Q: The target is a bacterial aspartyl protease: MRIYKVQRIGGLMIVKAYLKGPEAIAYPKLLIDTGSTYTIIAQEILESIGCSPALAEERKRIVTASGYEMLPVVKVQRFSCLGCSVENGHVLAHTFPFGTYVDGLLGMDFLQRFLIDIRPFSGEVILRCETGKKKN

The starting binder is a nanobody: QVQLVESGGGLVQPGGSLRLSCVDSRSTVSTSLPNWYRQAPGKERELVAALNIVGGTAYADSVKGRFTISRDNAKNTVYLQMRDLKPEDTAVYYCNLYDIRALAYSPWGQGTQVTVSS

Backbone model:
Amino acid sequence: MRIYKVQRIGGLMIVKAYLKGPEAIAYPKLLIDTGSTYTIIAQEILESIGCSPALAEERKRIVTASGYEMLPVVKVQRFSCLGCSVENGHVLAHTFPFGTYVDGLLGMDFLQRFLIDIRPFSGEVILRCETGKKKN
Amino acid sequence: QVQLVESGGGLVQPGGSLRLSCVDSRSTVSTSLPNWYRQAPGKERELVAALNIVGGTAYADSVKGRFTISRDNAKNTVYLQMRDLKPEDTAVYYCNLYDIRALAYSPWGQGTQVTVSS
């Protein structure tokens, strides 16, 4: 069990992640978003670590306020956030406006692997990685 | 359907001041990135001012030092304070919001006309 302090901006909770690609490592700031099915990372971050969205062979449909969009699925060598790591993970690429403070969304595809207690009042996230197989 | 309501425009003499307001009843200003744009007749719409979620601002060179973007989260309102207005500031002014969770800009509103006449 681990307690993480998150950056709070209004009703937003922001965490720093670790993202490794073939050419570099990045530390994107991600908005915790239980309303997003997928983890979404800024395209320029993915390009900077050698993970080109232009080479993606798969796209995923996401619902946006204007309808839906098809976003590239990008493979990364390692993604770590909130004390948990995923090797050979997949994220979606999106172009955010210039000057956006956050670099993406931490979605349910990552968050669902944990038992999570979100405490907005104190700005804390308490989580425990699923240890894998539970007994019957 | 109009999601944003701009107001505060009008006719003003050169050197005058106006404060534009933008209210969005469907989204929270505090969790979005507000922008002000303007469009003069026969011109493309151009970015005038932007505000991010931590208070960082950006301005077009033509308005820097004269215009100030701000927000009041309690009133769900974005402002553009315009000072030392010039005839070249004559345009329809629009706001929009980029919603980080929705991955999208708000639809354009009707805008508010600013006319600076000599």
């Amino acid at each position: 069990m681990r307690i993480y302090k998150v950056q709070r901006i209004g009703g937003l909770m922001i965490v720093k992640a670790y993202l490794k690609g073939p050419e570099a490592i990045a530390y994107p700031k991600l908005l915790i978003d239980t309303g997003s099915t997928y983890t979404i990372i800024a395209q320029e971050i993915l390009e900077s670590i050698g993970c080109s969205p232009a080479l993606a062979e798969e796209r995923k449909r996401i619902v946006t306020a204007s309808g839906y969009e098809m976003l590239p699925v990008v493979k990364v060598q390692r993604f770590s956030c909130l004390g948990c790591s995923v090797e050979n993970g997949h994220v979606l690429a999106h172009t955010f406006p210039f000057g956006t403070y956050v670099d993406g969304l931490l979605g349910m595809d990552f968050l669902q692997r944990f038992l999570i207690d979100i405490r907005p009042f104190s700005g804390e996230v308490i989580l425990r990685c699923e240890t894998g197989k539970k007994k019957n | 359907q109009v999601q944003l309501v701009e107001s505060g425009g009008g006719l003003v003499q050169p050197g005058g001041s106006l404060r534009l307001s933008c209210v969005d009843s469907r989204s929270t200003v505090s969790t979005s990135l507000p922008n002000w744009y303007r469009q003069a007749p026969g011109k493309e719409r151009e970015l005038v001012a932007a505000l991010n979620i931590v208070g960082g601002t950006a301005y077009a060179d033509s308005v820097k030092g004269r215009f100030t973007i701000s927000r009041d989260n309690a009133k769900n309102t974005v402002y553009l304070q315009m000072r030392d207005l010039k005839p070249e500031d004559t345009a329809v002014y629009y706001c929009n919001l980029y919603d980080i969770r929705a991955l999208a800009y708000s639809p354009w509103g009707q805008g508010t006309q600013v006319t600076v006449s000599s």

Where do they meet?

A: With each chain numbered sequentially, rather than by an antibody scheme, CDR1 rests on target Leu12 and Thr100, and CDR2 meets target Ile9, Gly99 and Tyr101. CDR3 covers target His94, Phe96, Pro97 and Val102, reaching to Leu31, Asp33 and Ala65. Every structure and effect here comes from computed predictions, not measurements.

Q: How does p.Leu33Asn rate as a first step?

A: Most likely beneficial, so it becomes the working design. In CDR1, Leu33 lies against target Thr100. Asparagine only grazes target Gly99 and Thr100, while binder Ile100 gains contact with that threonine. A polar side chain may suit this loop's hydroxyl and backbone better.

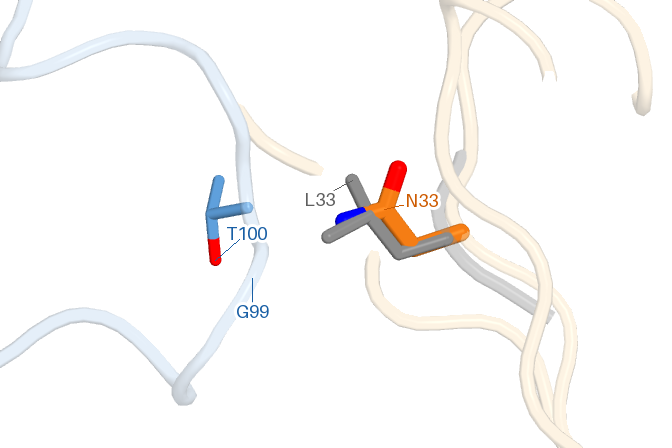
The p.Leu33Asn site, with the old side chain gray, the new one orange, and target Gly99 and Thr100 blue. These views use one predicted model apiece and draw its polar contacts as dashes; the description keeps to bonds found in a majority of the models.

Q: Does binding go down after p.Ala102Arg?

A: No, it is predicted to stay level. This CDR3 position keeps its backbone hydrogen bond with target Ala65, and arginine adds packing there to no evident benefit. The working design keeps alanine.

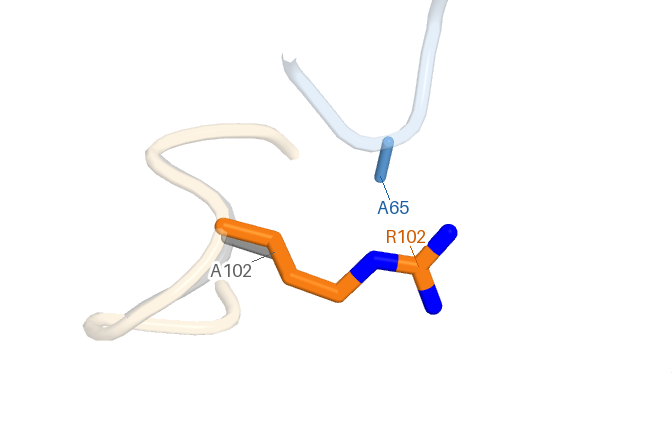
The p.Ala102Arg site beside target Ala65.

Q: Should p.Ser30Arg with p.Ala102Leu bind worse than the working design?

A: No, it should bind about the same, and neither is kept. Binder Arg30 settles against target Gly10, which serine only skims, while binder Leu102 leans on target Ala65 and preserves the backbone bond. Extra contact does not guarantee a gain.

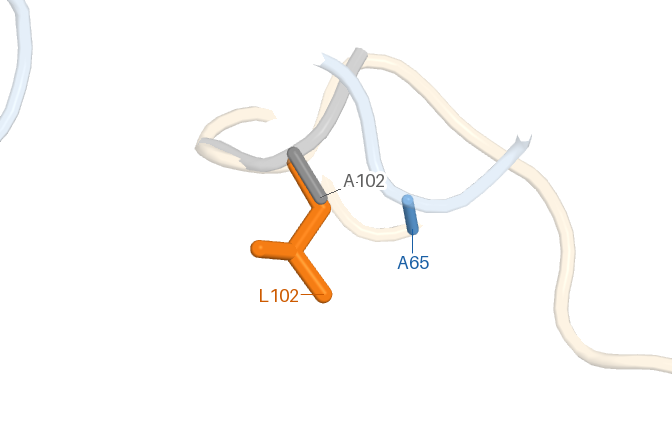
The p.Ala102Leu site beside target Ala65.

Q: After p.Asn52Ser, how well does the nanobody bind?

A: Probably far less well, so Asn52 stays. This CDR2 asparagine hydrogen-bonds to the backbone of target Gly99, and serine may be too short to stand in. The variant has no reliable predicted placement, so its contacts are unknown.

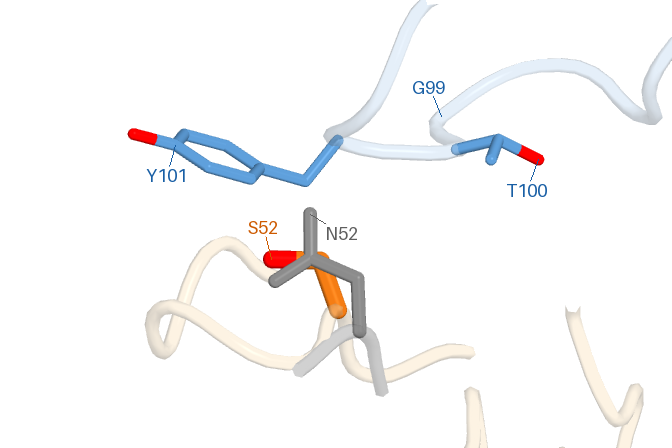
The p.Asn52Ser site with target Gly99, Thr100 and Tyr101.

Q: How do p.Ser30Ala, p.Thr31Leu and p.Tyr98Asn rate together?

A: Most likely very harmful, and all are dropped. No dependable complex emerges. Beforehand, binder Ser30 brushes target Gly10, binder Thr31 rests on target Leu12, and binder Tyr98 hydrogen-bonds to target His94 while lying against Phe96 and Pro97. Losing that ring is a plausible cause, but the substitutions are not separated.

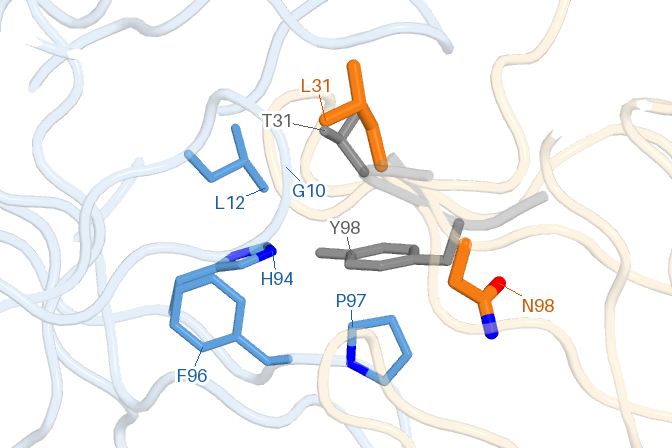
The p.Tyr98Asn and p.Thr31Leu sites with target Gly10, Leu12, His94, Phe96 and Pro97.

Q: Does binding fall with p.Val54Leu and p.Ala102Pro?

A: Yes, the predicted fall is steep, and neither is kept. The binder's position becomes uncertain. Leucine might crowd target Ile9 and Tyr101, where valine fits. Proline restricts the backbone and lacks an amide hydrogen, which could disrupt the pairing with target Ala65. Either could be responsible.

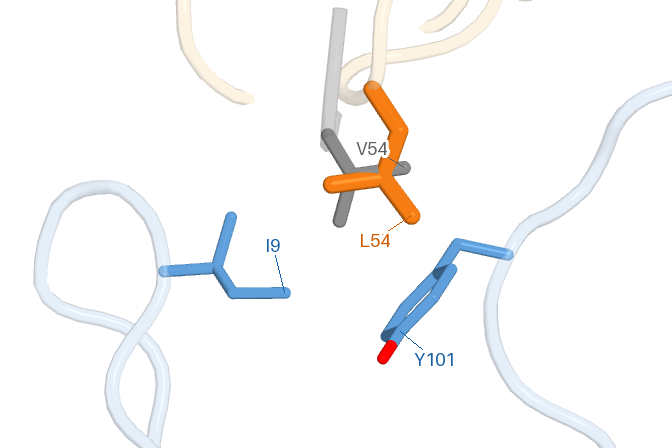
The p.Val54Leu site with target Ile9 and Tyr101.

Q: Should the p.Ile100Leu variant bind worse?

A: No, about the same is expected, and isoleucine stays. Binder Ile100 nestles against target Thr100 and Val102, whereas leucine lightly touches both, plus target Leu31 and Leu105. This largely hydrophobic patch seems to tolerate either shape.

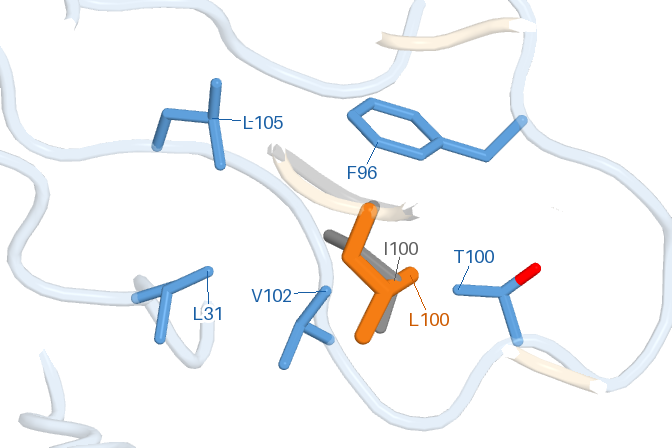
The p.Ile100Leu site with target Leu31, Phe96, Thr100, Val102 and Leu105.

Q: How well does it bind after p.Thr31Ser, p.Arg101Lys and p.Ala102Arg?

A: Probably better, and all three enter the working design. Binder Ser31 still meets target Leu12, and binder Lys101 still meets target Leu31 and Asp33. Binder Arg102 keeps the bond to target Ala65, packs against it and Thr64, and hydrogen-bonds to the Thr64 backbone. Meanwhile, binder Asn52 loses its bond to target Gly99. Since p.Ala102Arg alone is neutral, the gain presumably needs one or both of its companions.

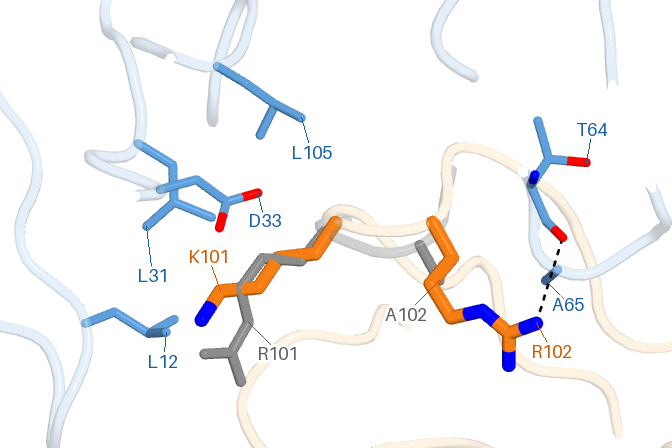
The p.Arg101Lys and p.Ala102Arg sites with target Leu31, Asp33, Thr64 and Ala65.

Q: How does p.Ser30Met with p.Val54Ala rate?

A: Most likely beneficial, and both carry forward. Binder Ser30 hardly reaches target Leu12, but methionine lies across it and Gly11. Binder Ala54 keeps target Tyr101, though it and neighbouring Ile53 lose target Ile9. The new hydrophobic contact may outweigh that loss, or the smaller residue may help CDR2 settle.

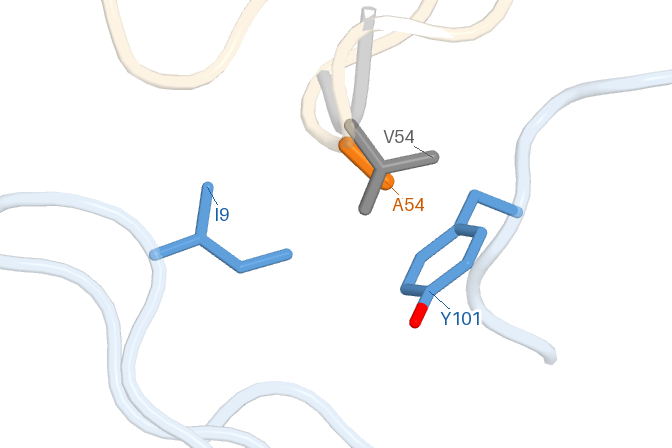
The p.Val54Ala site with target Ile9 and Tyr101.

Q: Does p.Arg102Tyr lower binding?

A: Yes, it is predicted to go down, so arginine stays. Binder Arg102 has both packing and a backbone bond with target Ala65. Tyrosine loses the bond and merely skims target Val63, Thr64 and Ala65, perhaps because its rigid ring keeps the backbones apart.

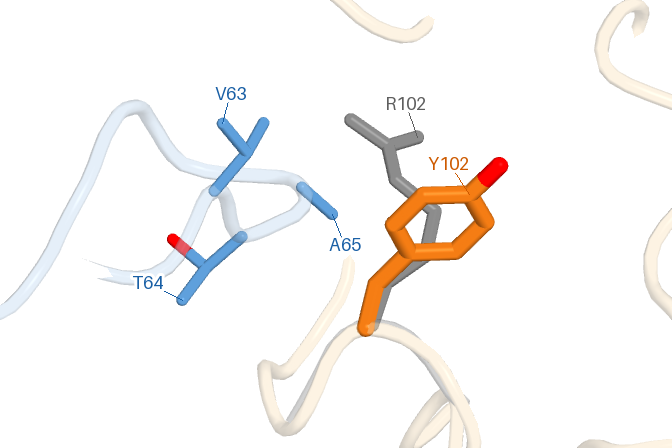
The p.Arg102Tyr site with target Val63, Thr64 and Ala65.

Q: Should p.Arg102Phe bind worse than the working design?

A: Yes, weaker binding is expected, and it is set aside. Phenylalanine rests on target Ala65 but also loses the backbone bond. That implicates the ring rather than tyrosine's hydroxyl, especially as alanine, leucine and arginine all permit the bond.

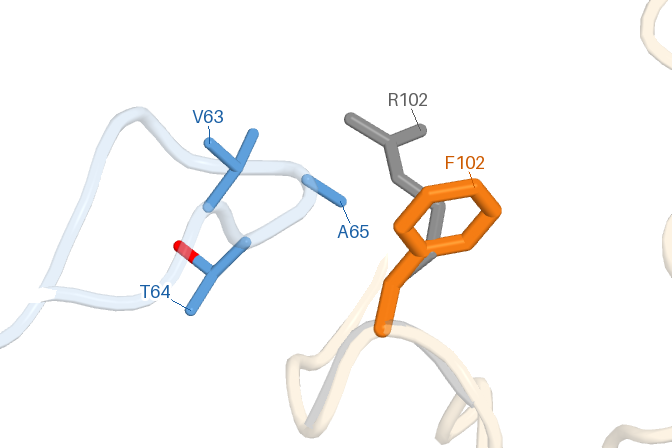
The p.Arg102Phe site with target Val63, Thr64 and Ala65.

Q: After p.Leu103Thr, how well does it bind?

A: Probably far less well, so leucine stays. In CDR3, Leu103 sits against target Ile40, His94 and Phe96. The shorter, more polar threonine loses target Ile40, and binder Arg102 loses its backbone bond, suggesting that leucine seats the loop. Binder Asn33 also loses a bond to the backbone of target Thr100, although binder Asn52 regains its bond to target Gly99.

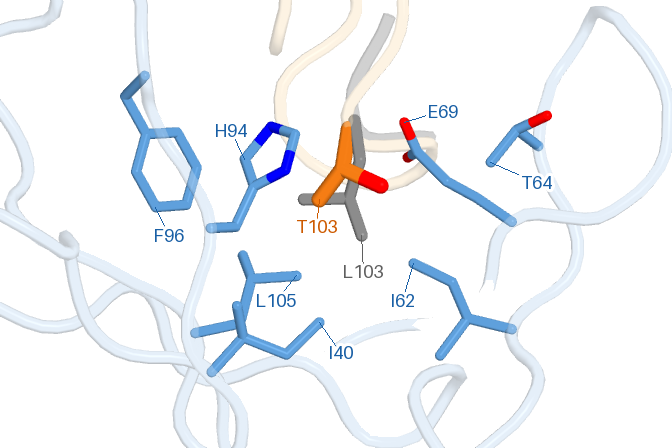
The p.Leu103Thr site with target residues including Ile40, His94 and Phe96.

Q: How does p.Ile53Ala rate?

A: Most likely very harmful, and it is dropped. In CDR2, Ile53 bridges target Leu12 and Tyr101. The variant cannot be placed with confidence, but a lone methyl group is presumably too small to span that hydrophobic surface.

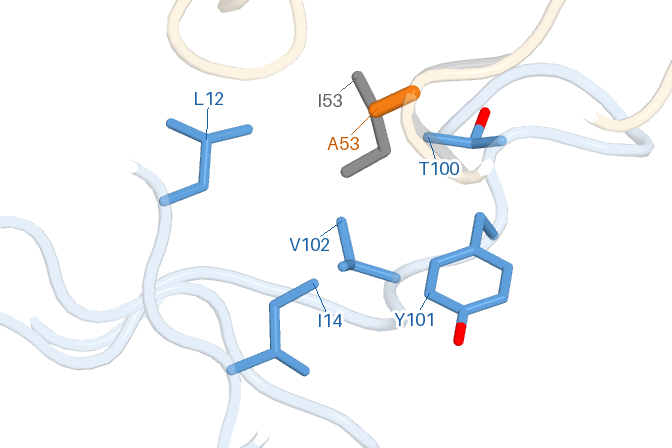
The p.Ile53Ala variant laid onto the working design's pose, with target Leu12, Ile14, Thr100, Tyr101 and Val102.

Q: Does binding go down with p.Ala54Val and p.Lys101Arg?

A: Yes, the prediction is weaker, so neither reversion is kept. Binder Val54 and Ile53 regain target Ile9, binder Met30 adds target Gly10, and binder Arg101 adds a salt bridge to target Asp33. These apparent gains do not explain the result.

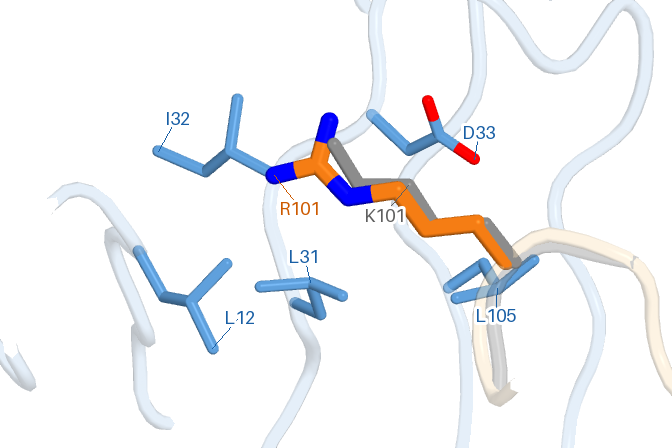
The p.Lys101Arg site with target residues including Leu31 and Asp33.

Q: Should a variant with p.Asn52Gln, p.Lys101Asn and p.Leu103Ser bind worse?

A: Yes, far worse by prediction, and all are discarded. No trustworthy pose results. In the working design, binder Asn52 touches target Tyr101, binder Lys101 lies by target Leu31 and acidic Asp33, and binder Leu103 covers target Ile40, His94 and Phe96. Serine echoes the damaging threonine, though the lost charge or longer amide could also matter.

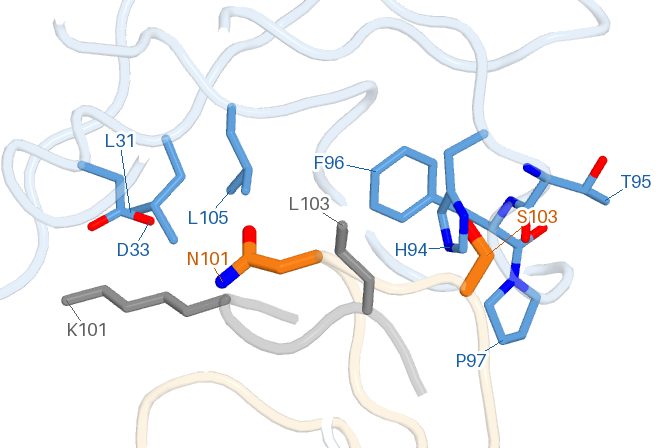
The p.Leu103Ser and p.Lys101Asn sites laid onto the working design's pose, with target Leu31, Asp33, His94 and Phe96.

Q: After p.Pro34Leu, how well does it bind?

A: Probably better, and the substitution is kept. Neither residue at this CDR1 position makes steady contact with the target. However, binder Asn33 trades its bond to the backbone of target Thr100 for packing and another hydrogen bond with that residue, and binder Asn52 again bonds to target Gly99. Replacing proline may let nearby residues sit more favorably.

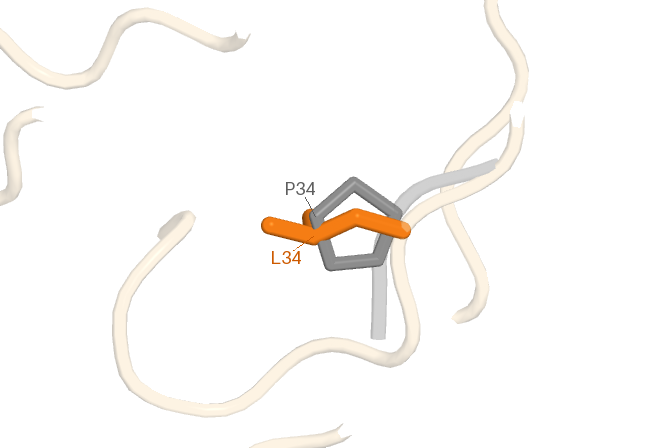
The p.Pro34Leu site, with no target residue near enough to draw.

Q: Which design is best overall?

A: The working design after that step, which has a confidently modelled interface and is predicted to bind far better than the start: QVQLVESGGGLVQPGGSLRLSCVDSRSTVMSSNLNWYRQAPGKERELVAALNIAGGTAYADSVKGRFTISRDNAKNTVYLQMRDLKPEDTAVYYCNLYDIKRLAYSPWGQGTQVTVSS

It carries p.Ser30Met, p.Thr31Ser, p.Leu33Asn, p.Pro34Leu, p.Val54Ala, p.Arg101Lys and p.Ala102Arg.

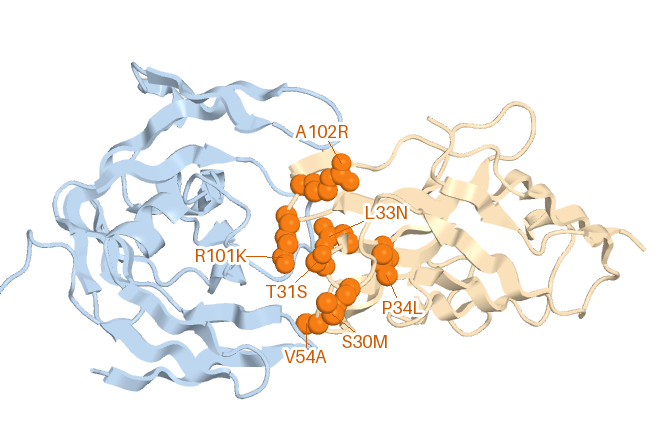
The whole final complex, with the target pale blue, the binder pale orange and side chains that differ from the start as orange spheres.

Q: What does this target want from a binder?

A: The predictions favor substantial aliphatic side chains at binder 53, against target Leu12 and Tyr101, and binder 103, against target His94 and Phe96. They favor asparagines at binder 33 and 52 for hydrogen bonds to target Thr100 and Gly99, with leucine over proline at binder 34. Binder 100 accepts isoleucine or leucine. Support for the binder's Met30, Ser31, Ala54, Tyr98 and Lys101 is less direct, coming from combined steps.

They disfavor shrinking binder 52, 53 or 103, and placing aromatics, or possibly proline, at binder 102. Arginine there lies against target Ala65, though the final model does not show their backbone bond. Added contacts alone, even a salt bridge, do not assure better predicted binding.